# Mutating a Minibinder Against an Acinetobacter GspH/FimT Protein

Our target was a GspH/FimT family protein from Acinetobacter, possibly a single domain of it: MQKQEFRSIHPMIQQHISYARSQALARRTTVVICSSESFVQCEKNKWHKGMIIFTDRNKNKQIDDGELILLKTEKKINYGSLTWIGSASSRDVITLQGDTGLPRGSPGSFYYCGHHNFDNNTRYKIGRMATLNKETTEKC

We began with this 70-residue minibinder: QSFFGGFASAEDEIDYLFDRLLELYKKNEKNPERQAKIMKVLLPMDDWDDTSPGAEEIIKASYRLIKEFQ

This is the structural model for those sequences.
């Protein structure tokens, strides 16, 4: 149960980063990934429920009139938590730049923390070159 | 010129230098030797954060390359 959930985290993160980069480059605009359970706006700390990817032309990290929600992904994380820790300028969201397709600012990390089995506590680091690396962590 | 004193943190300075080195890398697309030197500094920046060692060495190497190859 948790093992299957754990195995799903890495490909999900990779797929969303790759998609957001492609969209940012294709549209020549900033694209934001954030957590949401409503799928109409960013909602803090909801990565275990779902996420949205949207265009953010004015770079305010919010969905304004005329901005597009490009993808809505429902997620059911039941055996652990999934959190994002980013830079001060991107604490709650991941921003992909329209000119480079790269994350803006310093790198950030997703943390998957098991509720009852800590062997799968994993940090997924997203580097400045949009690399994705995982490592075990005790920061949970 | 050093931007050492104008940044709130090493992480902010490394963010700035990463962008500058990426521009420098692109400008030197016809010089593989220069690109290799620039990439040696870019690679440790990729996932560097405030818990990582080596900020001072990365920052110094970055300013050296920018000055040398600008």
């Amino acid at each position: 149960m948790q093992k299957q959930e754990f195995r799903s985290i890495h490909p999900m993160i990779q797929q969303h980063i790759s998609y957001a980069r492609s969209q940012a480059l294709a549209r020549r605009t900033t694209v934001v990934i954030c957590s949401s359970e409503s799928f109409v706006q960013c909602e803090k700390n909801k990565w275990h429920k779902g996420m949205i990817i949207f265009t953010d032309r004015n770079k305010n990290k919010q969905i304004d009139d005329g901005e597009l929600i490009l993808l809505k992904t429902e997620k059911k994380i039941n055996y652990g938590s999934l959190t994002w820790i980013g830079s001060a300028s991107s604490r709650d969201v991941i921003t992909l730049q329209g000119d480079t397709g790269l994350p803006r600012g310093s790198p950030g990390s997703f943390y998957y923390c098991g509720h009852h089995n800590f062997d799968n506590n994993t940090r997924y680091k997203i580097g400045r070159m949009a690399t994705l690396n995982k490592e075990t962590t005790e920061k949970c | 010129q050093s931007f050492f004193g104008g940044f709130a943190s090493a992480e902010d300075e490394i963010d700035y230098l990463f962008d500058r080195l990426l521009e420098l890398y692109k400008k030197n697309e016809k010089n593989p030797e220069r690109q290799a030197k620039i990439m040696k500094v870019l690679l440790p920046m990729d996932d560097w954060d405030d818990t990582s060692p080596g900020a001072e060495e990365i920052i110094k190497a970055s300013y050296r390359l920018i000055k040398e190859f600008q």

The site on the target combined strand residues, including R123, K125 and T131, with loop residues, including G105, S106, R128 and M129. The binder met it with E11, D15 and F18 from helix 1, M39, L42, M45 and D46 from helix 2, and loop residues 47 to 49. All structures and binding effects here were computed, and none was measured.

## 1. E11H and F18L

Our first variant combined E11H and F18L, and was predicted to be very harmful. In helix 1 of the binder, E11 had hydrogen-bonded to the target's S106, while F18 had rested against R128 and M129. The variant could not be placed reliably on the target, and the two mutations' effects could not be separated.

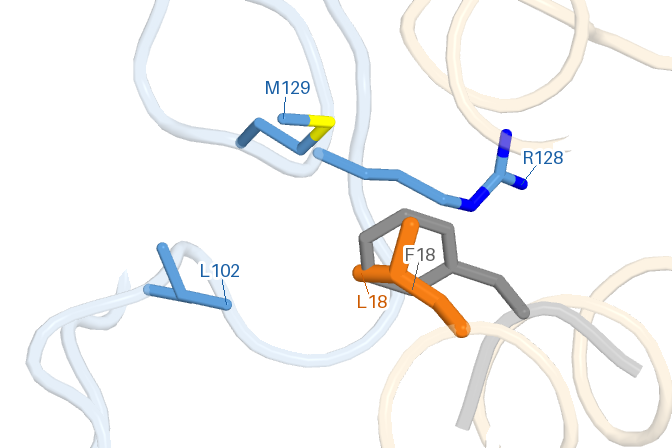
F18L near target residues L102, R128 and M129, with the old side chain gray, the new one orange and the target's residues blue. The close-ups each come from a single predicted structure, whose polar contacts are dashed; only those that persist from model to model count as bonds in the text.

## 2. I14W

I14W, also in helix 1, was expected to hurt badly. The isoleucine had only grazed the target's R128, and with tryptophan no trustworthy complex emerged. Perhaps there was too little room for a large ring.

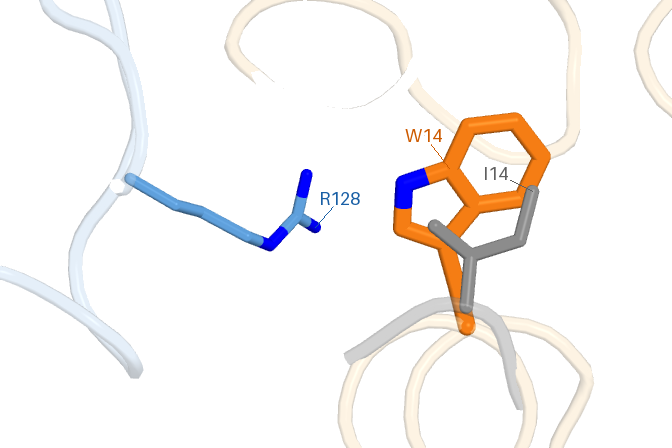
I14W beside the target's R128.

## 3. F18L

Taken alone, F18L was predicted to be harmful. Leucine still met the target's R128 and M129, and the binder's I14 moved against R128, but its D47 lost a backbone hydrogen bond to the target's K125. A flat aromatic ring probably covered the arginine and methionine better. The milder loss also suggested that E11H had contributed in variant 1.

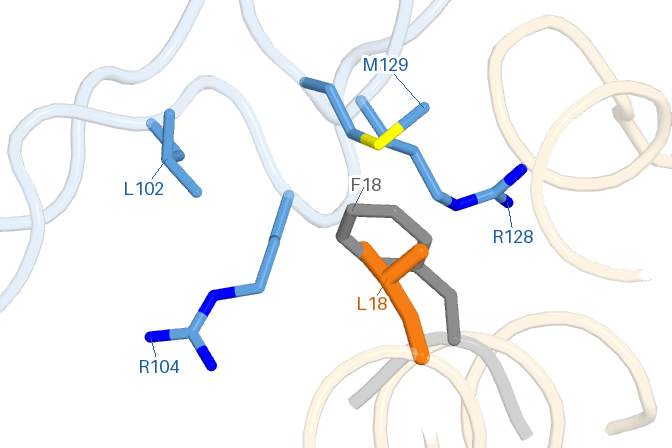
F18L among target residues L102, R104, R128 and M129.

## 4. D47W and W48T

In the binder's loop, D47W with W48T was expected to hurt. W47 spread across the target's K125, I126, G127, T131 and N133, but lost the backbone hydrogen bond to K125. T48 kept its backbone bond to R128, while the binder's D49 lost its salt bridge to R123. The broader contact apparently failed to make up for those polar interactions.

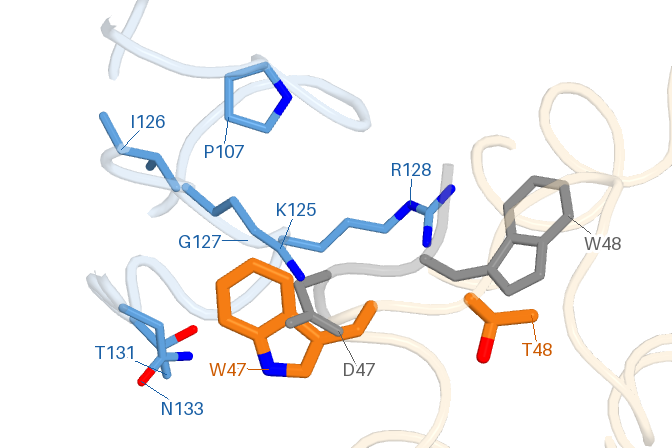
D47W and W48T, with target residues including K125, R128, T131 and N133.

## 5. F18W

The prediction for F18W was that it would be harmful. Tryptophan touched the same target residues as phenylalanine, R128 and M129, so the contacts offered no explanation. With both leucine and tryptophan falling short, phenylalanine's particular size and shape seemed to matter.

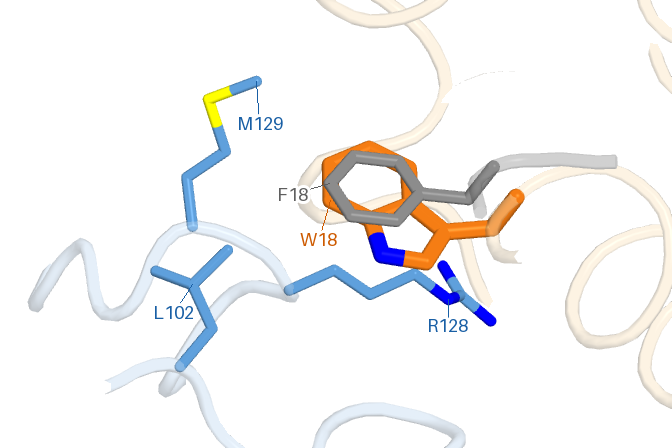
F18W alongside the target's L102, R128 and M129.

## 6. L43K

L43K, in helix 2, was predicted to be helpful, and became the best design so far. Leucine had made no lasting contact with the target, and lysine merely brushed M129, which hardly explained the gain. A charged side chain may simply have suited this peripheral position better than a hydrophobic one. Subsequent variants carried K43.

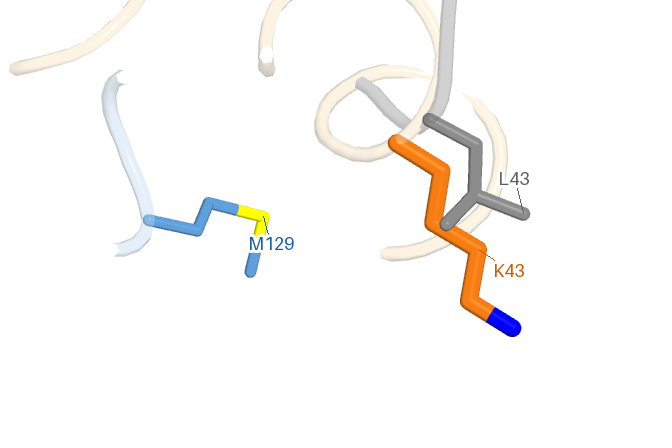
L43K near the target's M129.

## 7. E11A and D46S

Together, E11A and D46S were expected to hurt severely. Alanine gave up the hydrogen bond to the target's S106. In helix 2, D46 had bonded to the backbones of the target's R128 and M129 and to T131. Serine kept the bond to M129 and the backbone-to-backbone link with R128, but lost the side-chain bonds to R128 and T131.

The binder's D47 shifted from K125 toward new hydrogen bonds with T131 and N133, evidently without compensating. Either mutation could have driven the loss.

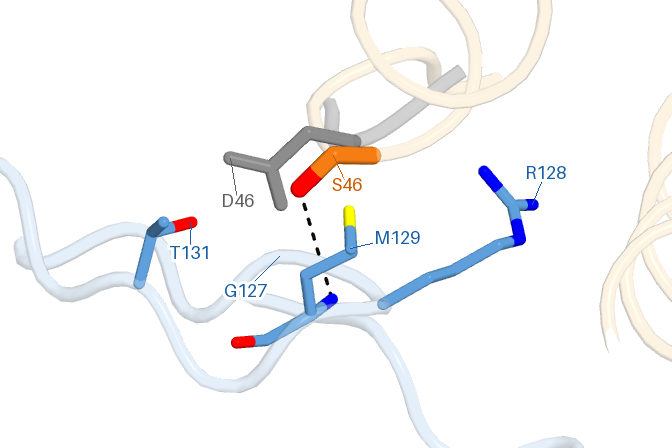
D46S with target residues G127, R128, M129 and T131.

## 8. I14R and L22R

Two arginines in helix 1, I14R and L22R, were predicted to be highly harmful, and left the binder's placement uncertain. I14 had sat near the target's R128, and in the best design so far L22 leaned on the target's L102. Positive charge beside an arginine, or charge against a leucine, could each have been unfavorable.

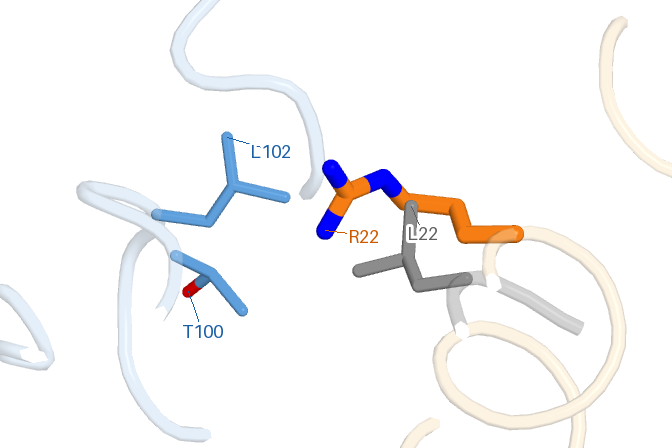
L22R near the target's T100 and L102.

## 9. E11M and F18D

We next had E11M with F18D, a pair expected to hurt a great deal. No dependable complex was found. Methionine lacked the carboxylate that had bonded to the target's S106, and aspartate replaced a ring that had covered L102, R128 and M129. That largely nonpolar patch probably suited a small charged residue poorly, though neither mutation was tested alone.

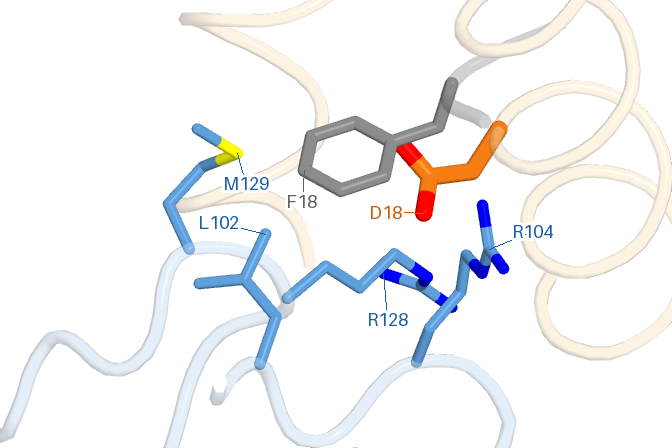
F18D among target residues L102, R104, R128 and M129.

## 10. M45A

M45A, in helix 2, was predicted to be very harmful. Its backbone hydrogen bond to the target's R128 survived, yet the binder's F18 lost touch with L102 and its M39 with M129. The methionine side chain may have been bracing the binder so that those residues could reach the target.

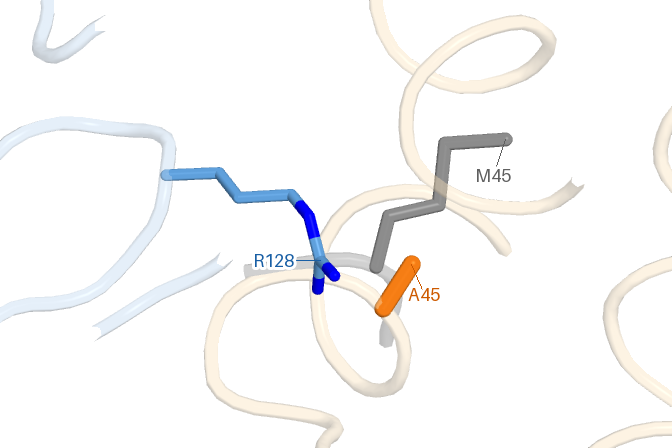
M45A beside the target's R128.

## 11. P44A and D47G

P44A and D47G together were expected to help, and this variant became the best design so far. Neither proline nor alanine at 44 made steady contact with the target. G47 gave up the aspartate's packing against the target's K125 but retained the backbone hydrogen bond.

Alanine generally suits a helix better than proline, and glycine allows a loop more backbone angles, so either might have eased the local geometry. Both were carried forward with K43.

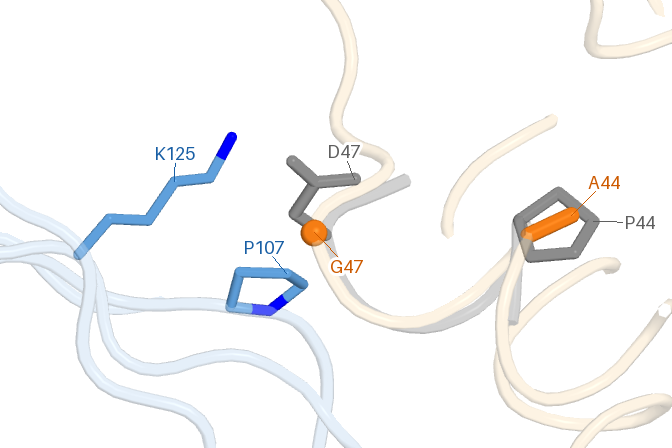
P44A and D47G, with the target's P107 and K125.

## 12. L42M and W48D

The combination of L42M and W48D was predicted to be severely harmful. L42, in helix 2, had lightly touched the target's M129, and W48 had bonded to R128 through its backbone. The variant had no reliable position on the target. Losing the tryptophan may have unsettled the loop, but L42M could also have been responsible.

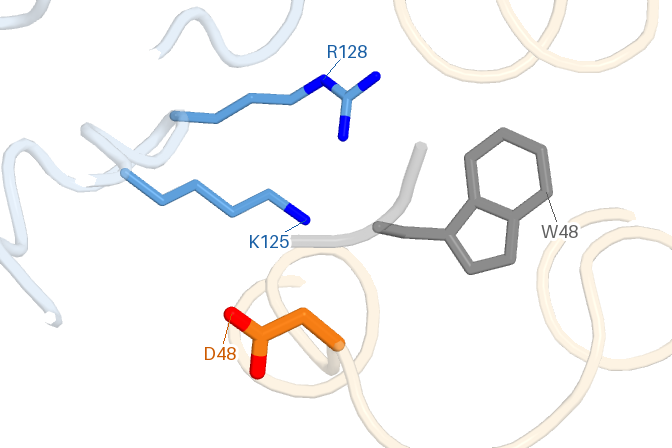
W48D laid onto the earlier design's pose, near the target's K125 and R128.

## 13. I14L and D49G

I14L paired with D49G was expected to hurt badly. Leucine skimmed the target's R128 much as isoleucine had. In the loop, D49 had been forming salt bridges with the target's R123 and K125, and glycine made no sustained contact. Losing that charge pairing was the likelier cause, although the variant did not isolate it.

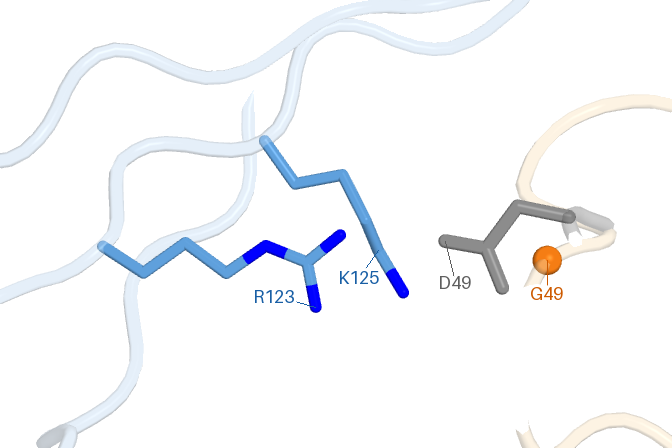
D49G with the target's R123 and K125.

## 14. I14Y

A large harmful effect was predicted for I14Y. Tyrosine made fuller contact with the target's R128 than isoleucine had, so the contacts alone did not explain it. As with tryptophan, a bulky ring may have crowded an arginine on which much of the interface centered.

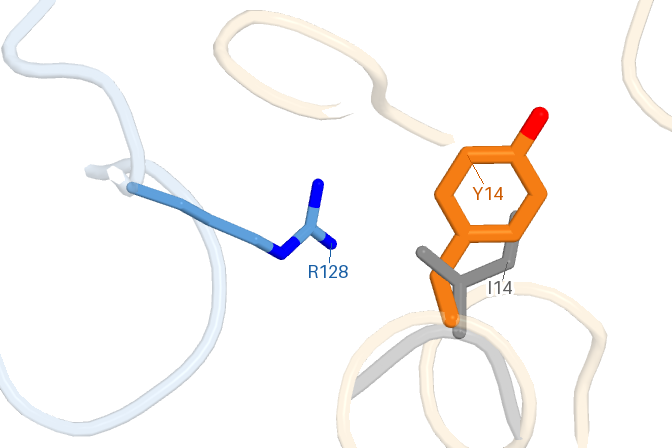
I14Y next to the target's R128.

## 15. D46E

D46E kept the charge, yet was expected to hurt greatly. Glutamate still bonded to the target's T131 and the M129 backbone, and the backbone-to-backbone link with R128 held. However, the side-chain bond to the R128 backbone disappeared, and the binder's L22 left the target's L102. This spot seemed to require aspartate's exact reach, since glutamate is only one methylene longer.

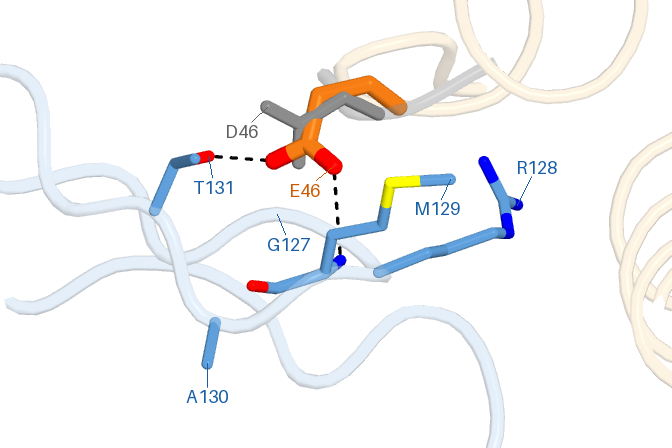
D46E among target residues G127, R128, M129, A130 and T131.

## 16. D15Q

Back in helix 1, D15Q was predicted to be harmful. Aspartate had formed a salt bridge with the target's R128 and nestled against G105 and S106. Glutamine stayed against G105, lost S106 and offered R128 only a neutral hydrogen bond, probably a weaker substitute.

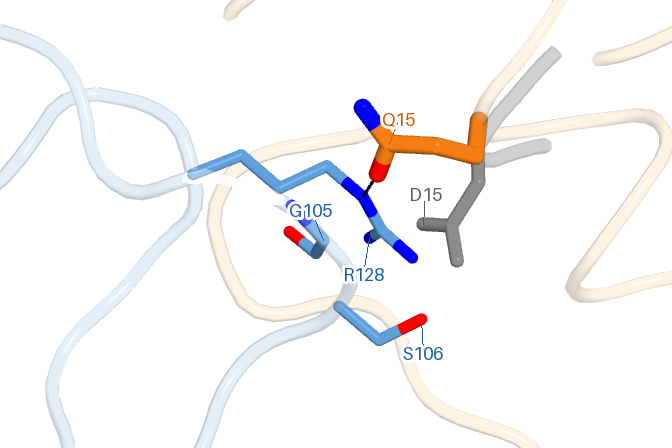
D15Q with the target's G105, S106 and R128.

## 17. D15N

D15N was also expected to hurt. Like glutamine, asparagine touched the target's G105 and hydrogen-bonded to R128, without the salt bridge or the S106 contact. Because it is nearly the same size as aspartate, this pointed to the negative charge as the missing ingredient.

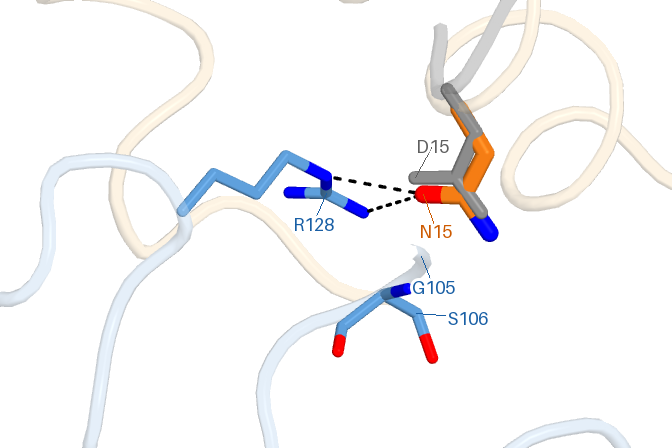
D15N near target residues G105, S106 and R128.

## 18. D15S

For D15S, the predicted harm was large. Serine hydrogen-bonded to the target's R128 and the G105 backbone, while the binder's F18 gained contact with the target's R104 and its D19 formed a salt bridge there. But the salt bridge to R128 was gone, and both position 15 and E11 lost their packing against S106. Helix 1 may have shifted into a less favorable position.

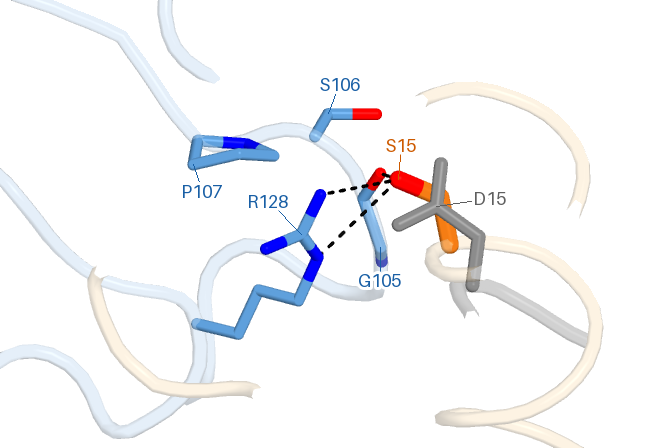
D15S with target residues G105, S106, P107 and R128.

## 19. M39I and D46I

In helix 2, M39I and D46I were jointly expected to hurt severely, and gave no credible complex. M39 had lain against the target's M129, while D46 had bonded to R128, M129 and T131. An isoleucine side chain cannot hydrogen-bond, which offered a plausible cause, though the shorter, branched residue at 39 may have contributed.

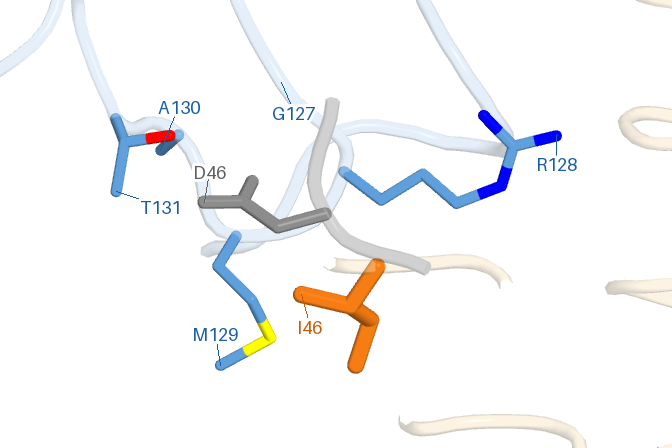
D46I among target residues G127, R128, M129, A130 and T131.

## What this target wanted

The best design overall was variant 11, carrying L43K, P44A and D47G: QSFFGGFASAEDEIDYLFDRLLELYKKNEKNPERQAKIMKVLKAMDGWDDTSPGAEEIIKASYRLIKEFQ

It was predicted to bind far better than the starting design, with a confidently modelled interface.

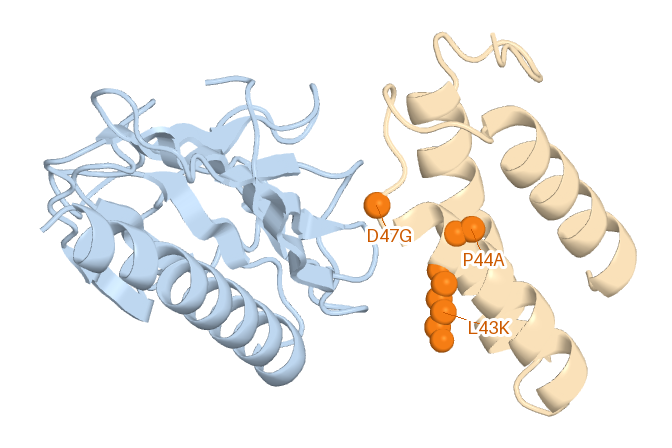
The final complex, with the target pale blue, the binder pale orange and the side chains that differ from the start as orange spheres.

The predictions favored a binder built around the target's R128 and M129. They called for aspartate at binder position 15 to pair with R128, and at 46 to bond with the R128 and M129 backbones and T131. Phenylalanine at 18 covered L102, R128 and M129, flanked by the hydrophobic L22 and M39, with methionine at 45 apparently providing support. The binder's backbone at 45 to 48 gripped R128 and K125. D49, paired with R123 and K125, and E11, against S106, also looked worth keeping, though they were changed only in pairs of mutations.

The predictions argued against neutralizing D15, lengthening D46, resizing F18, trimming M45 or placing large rings at 14. They favored keeping those residues and making changes beside them: lysine at 43, and alanine at 44 together with glycine at 47.